The target was an HMA domain-containing protein from unclassified Elusimicrobiota.

Target sequence (possibly one domain of the protein): MRITLKIKGMRCLGCKAGVENAIKLLDGVVSAEADLGTAGLKTEFDERKTSVEKIKQAVAEAGFKVE

Starting minibinder sequence: MSREEMEDIVMDIMMDAFEEAETYAEFGMLSNDYLEERMDKLGASKRERRDFYEVFEEFMDKSAAFVHEALKAGLAKKMKKELREILRR

Predicted structure:
């Protein structure tokens, strides 16, 4: 499954790297690519191993805010 | 400025951010802020700033799993030496 999440306050390369890496650690996440211009995080994941809600939880646990 | 000198600088500012941050998001933001401040004090050229950010991105990727776990466990202040070793490798 592929989704895009909006991340509040993602304004710098450190933030981009941080949010990408926070979800890449989850089992079932195939890819994560954040774009500073849109504040969008595009991710592909295996719905059998993880979910949108688990991905949102990982992002929030790292200290980022998802819209 | 040599690549090695840039690496030392980026490591120093990241270690300072690691001590201050409570979350991984805060670590990323503080590291970037500290790097910008240092580059301003050095009078870094546009070329040098690009090179600094290349190092910074590499170091962020390299340390991600360790920093994330250390901050989550509340152990960052006790594990500064370990971050240094990861970045040196």

All structures and outcomes here were predicted by computer, and none was measured.

The first step was T23F, in the loop leading into the binder's second helix, where the threonine lay against the target's G63. The variant ranked lower than the starting design, which remained the parent. The model could not place it on the target with confidence, so there were no new contacts to examine. A phenyl ring may have been too bulky for a spot so close to the target's backbone.

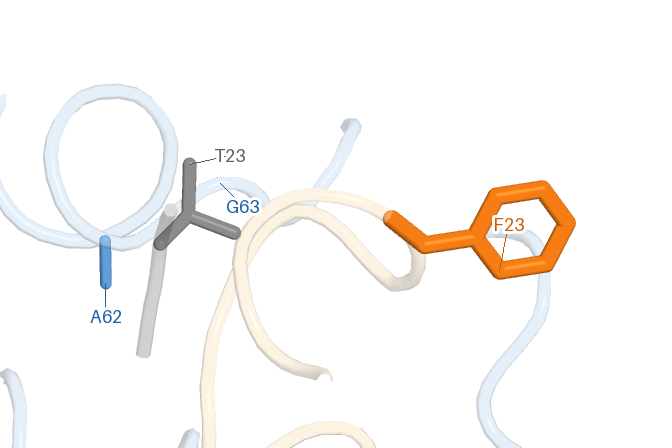
T23F near target A62 and G63, with the variant laid onto the parent's pose, the old side chain in gray, the new one in orange and target residues in blue. Throughout, dashed lines are the polar contacts of just the one model drawn; a bond that most other predictions lack is treated as absent in the text.

Next came F56S, in the binder's third helix, where the phenylalanine covered the target's G14. The replacement was predicted to be neutral and was not kept. The binder shifted, bringing S56, N32 and M60 against target L13 and letting Y24 hydrogen-bond to the backbone of G14. In exchange, Y24 left target A62, and N32 lost its hold on C12 and G14. The rearrangement seems to have made up for the missing ring, a reminder that an unchanged ranking can conceal a changed interface.

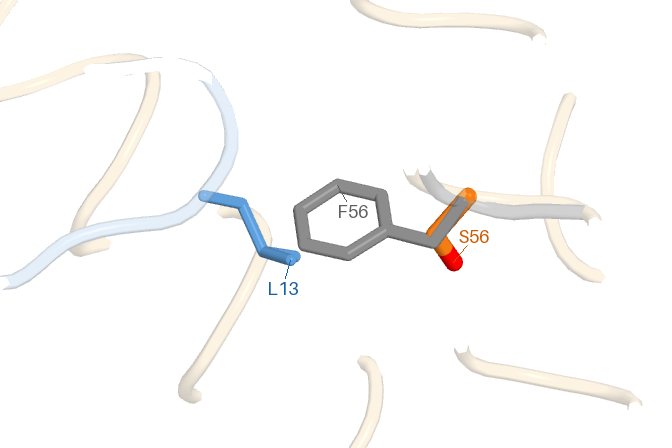
F56S beside target L13, with the parent binder laid onto the variant's pose.

N32A shortened a residue in the second helix that touched the target's C12 and hydrogen-bonded to the backbone of G14. Predicted affinity decreased, and the parent was retained. No reliable pose emerged. Alanine has no hydrogen-bonding side chain and little reach, so it probably gave up what the asparagine provided without offering anything in return.

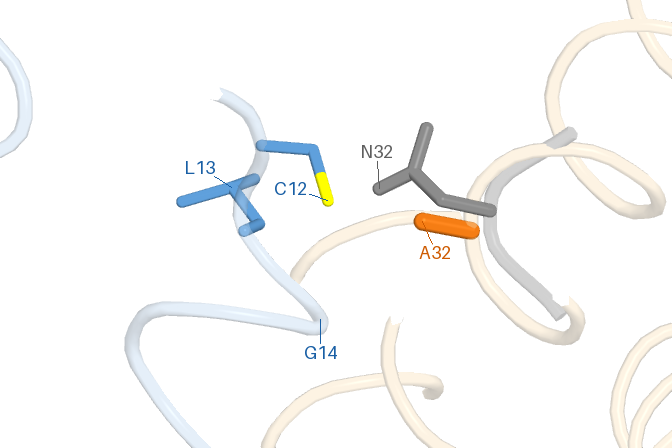
N32A with target C12, L13 and G14.

The following step, D61Y, replaced a third-helix aspartate that formed a hydrogen bond with the target's N21. This variant ranked about level with the parent and was set aside. The tyrosine rested on target A17 and hydrogen-bonded to E20, while binder E57 picked up L13. Elsewhere, the binder's Y24 lost its packing on A62, N32 its bond to G14, and Y53 its contact with L13. The gains and losses apparently cancelled out.

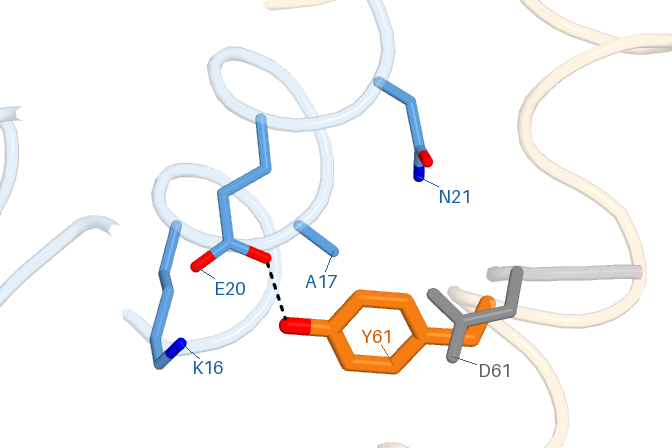
D61Y with target K16, A17, E20 and N21.

A25V enlarged a residue near the start of the binder's second helix. This alanine made a backbone-to-backbone hydrogen bond with the target's A62 and nestled against G63 and F64. The predicted effect was negative, so the alanine stayed. The model found no convincing arrangement for the complex. Two backbones must come close to form such a bond, and valine, which branches right next to the main chain, may have held them apart.

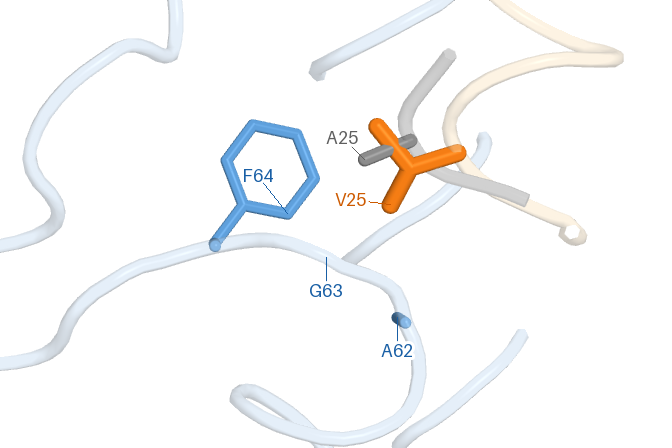
A25V with target A62, G63 and F64.

In the binder's third helix, A64E replaced an alanine that sat against the target's N21. It scored below the parent and was dropped. Its position on the target was too uncertain to interpret. Plausibly, a long, charged side chain did not fit where a methyl group had met the target's helix, and the target's nearby E20 may have added repulsion.

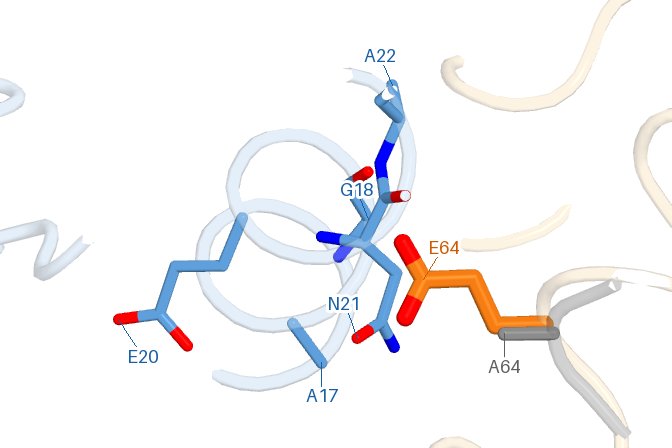
A64E near target A17, G18, E20, N21 and A22, with the variant laid onto the parent's pose.

F56K returned to the binder phenylalanine lying over the target's G14. The replacement was predicted to be deleterious, and the parent was unchanged. No dependable pose was obtained. Since serine had been tolerated, loss of the ring alone was an unlikely explanation. The difficulty more probably lay in fitting a long, positively charged side chain against an uncharged patch.

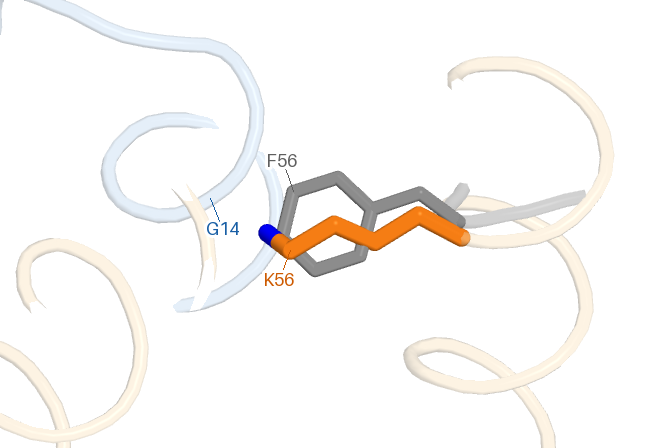
F56K near target G14, with the variant laid onto the parent's pose.

A25I again replaced the binder alanine that bonded through its backbone to target A62 and touched G63 and F64. It ranked lower and was discarded. As with valine, the model could not settle on a binding arrangement. Isoleucine shares valine's branching and is larger still, which supported the idea that extra hydrophobic bulk had no room here.

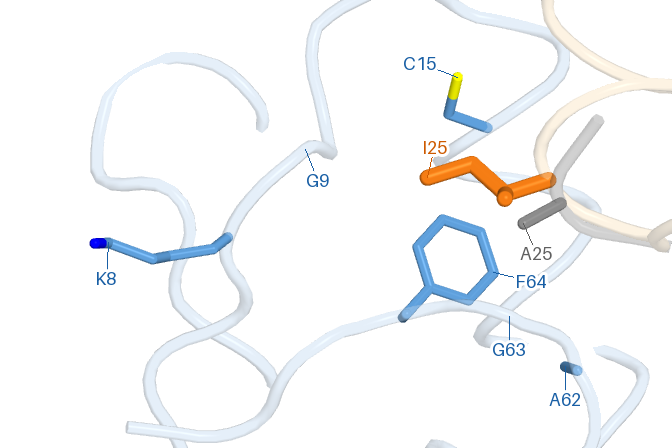
A25I with target K8, G9, C15, A62, G63 and F64.

N32W put a tryptophan in place of the binder asparagine that touched target C12 and bonded to the backbone of G14. Predicted affinity increased, and this variant became the parent. The indole lay across both C12 and L13, and binder Y24 gained contacts with target N21 and A22. The hydrogen bond to G14 disappeared, as did binder M60's contact with G14 and a salt bridge between binder K72 and target E61. A broad ring on the nonpolar cysteine and leucine seems to have outweighed those losses. Alanine and tryptophan both gave up the same hydrogen bond, but only tryptophan brought a large surface to replace it.

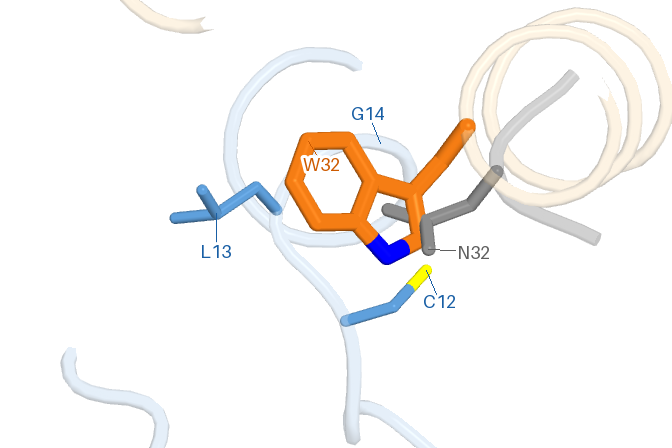
N32W with target C12, L13 and G14.

On the new parent, Y53E replaced a third-helix tyrosine that leaned on the target's L13. The variant scored far above the parent and took its place, now carrying N32W/Y53E. The glutamate still touched L13, and binder F56 now reached that leucine too. No salt bridge appeared, and the contacts did not fully explain so large a gain. One possibility is that removing the tyrosine ring relieved crowding and let W32 and F56 settle around the leucine.

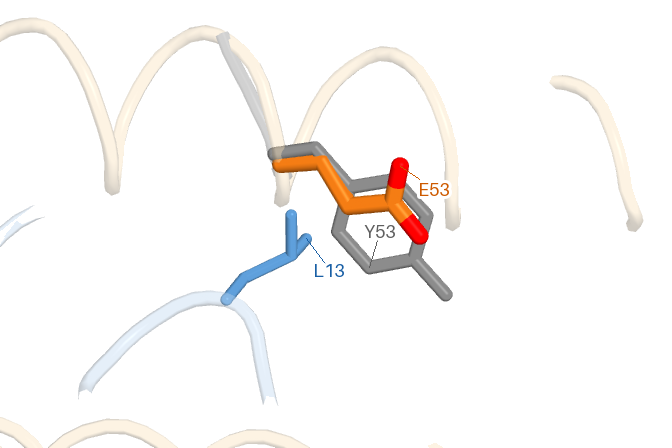
Y53E beside target L13.

F56Y added a hydroxyl to the binder ring that now touched both L13 and G14 of the target. The predicted effect was negative, and phenylalanine was retained. The tyrosine kept the contact with G14 but lost L13. Its hydroxyl, for which no hydrogen bond to the target appeared, may have nudged the ring away from the leucine. Serine's hydroxyl had been accepted in the starting design, but on a much smaller side chain and in a shifted pose.

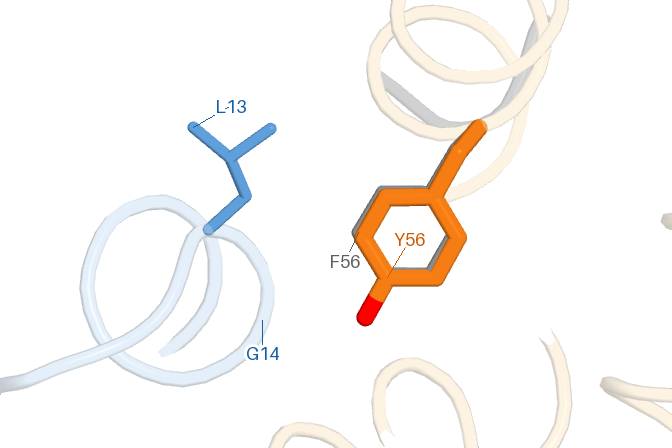
F56Y with target L13 and G14.

A25E introduced a charge at the binder alanine that met target A62, G63 and F64. Predicted affinity decreased sharply, and the replacement was rejected. The backbone hydrogen bond and the packing both persisted, and binder E57 gained a contact with target L13, so the pattern of contacts gave no sign of the penalty. Confining a carboxylate beside backbone and a phenyl ring was probably costly. With valine and isoleucine also ranking lower, the simplest reading was that this site suited a very small side chain.

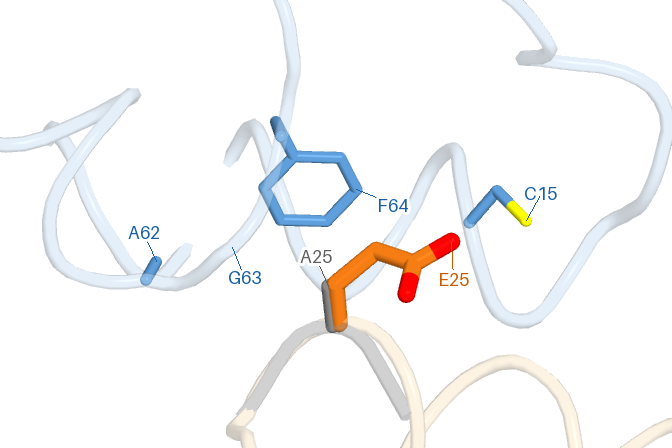
A25E with target C15, A62, G63 and F64.

V67A trimmed a valine in the binder's third helix that had no consistent contact with the target. It was predicted to be neutral, and the parent stood. The alanine made no lasting contact either, as might be expected of a position that contributed little directly to the interface.

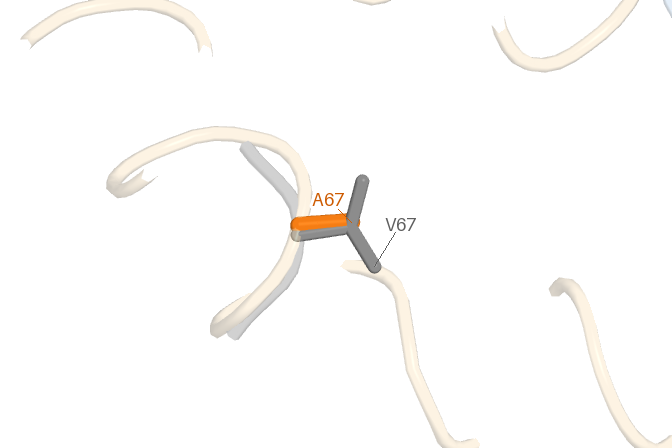
V67A, with no target residue close enough to be drawn.

One residue along, H68L replaced a histidine that rested on the target's L25. The replacement was predicted to be strongly beneficial and was carried forward with N32W/Y53E. The leucine lay against target A22, while binder A65 took over the contact with L25. Binder T23 also met target G63, as it had in the starting design. Target A22 and L25 form a nonpolar patch on one helix, which leucine probably matched better than the polar imidazole did.

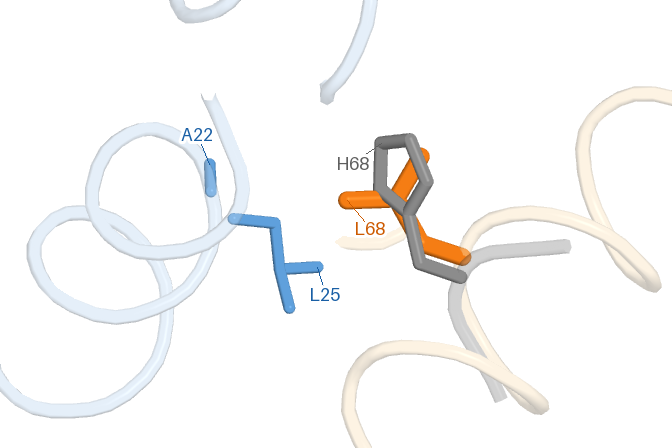
H68L with target A22 and L25.

W32H exchanged the binder tryptophan covering target C12 and L13 for a histidine. The variant ranked far lower, so the tryptophan stayed. Histidine touched the same residues, but its smaller, more polar ring presumably buried less of their surface. Together with the alanine and asparagine results, this suggested that broad nonpolar coverage mattered more here than simply having an aromatic ring.

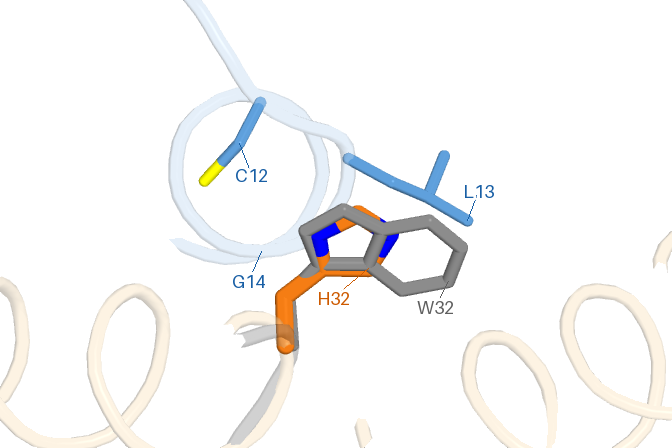
W32H with target C12, L13 and G14.

M29E replaced a methionine in the binder's second helix that lay against the target's C15. It scored below the parent and was not adopted. The glutamate kept the contact with C15 and formed a salt bridge with target R11. That ion pair apparently did not repay the loss of methionine's nonpolar fit against the cysteine, perhaps because both charges were already well accommodated by water.

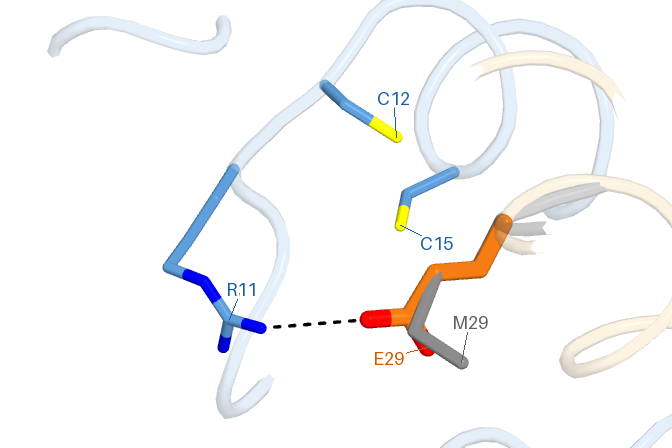
M29E with target R11, C12 and C15.

The best design overall carried N32W/Y53E/H68L. It ranked far higher than the starting design, and its interface was predicted with confidence.

Final minibinder sequence: MSREEMEDIVMDIMMDAFEEAETYAEFGMLSWDYLEERMDKLGASKRERRDFEEVFEEFMDKSAAFVLEALKAGLAKKMKKELREILRR

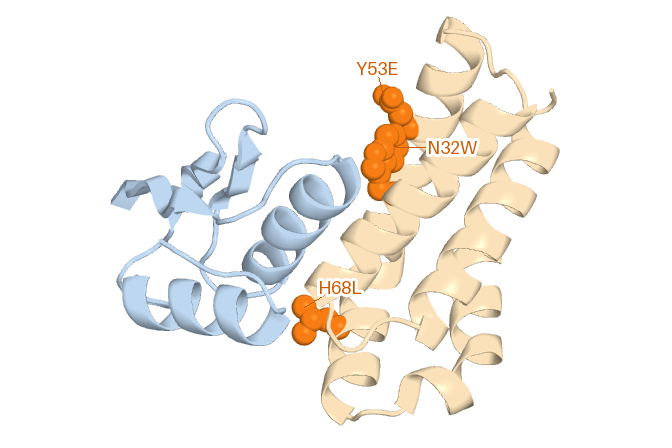
The final complex, with the target in pale blue, the binder in pale orange and the side chains that differ from the start as orange spheres.

Against this target, the predictions favored nonpolar coverage of the patch from C12 to C15. That meant a large tryptophan at binder position 32 over C12 and L13, phenylalanine at 56 over L13 and G14, and methionine at 29 against C15. At 53, also beside L13, they strongly preferred glutamate to tyrosine, although the reason was uncertain.

Along the rest of that target helix, they favored an aliphatic leucine at binder position 68 against A22 and a small alanine at 64 against N21. Binder M60, D61 and A65 completed this face, with position 61 also tolerating tyrosine. At the target's A62 to F64 segment, they favored a close backbone approach, with threonine at binder position 23 and alanine at 25. Between these, Y24, which was never varied, bonded to the backbone of A62 and reached across to target G18 and N21.

The predictions disfavored added bulk at binder positions 23 and 25, glutamate at 25, 29 and 64, lysine or tyrosine at 56, and alanine or histidine at 32. On this surface, a snug nonpolar fit generally counted for more in the model than an extra hydrogen bond or salt bridge.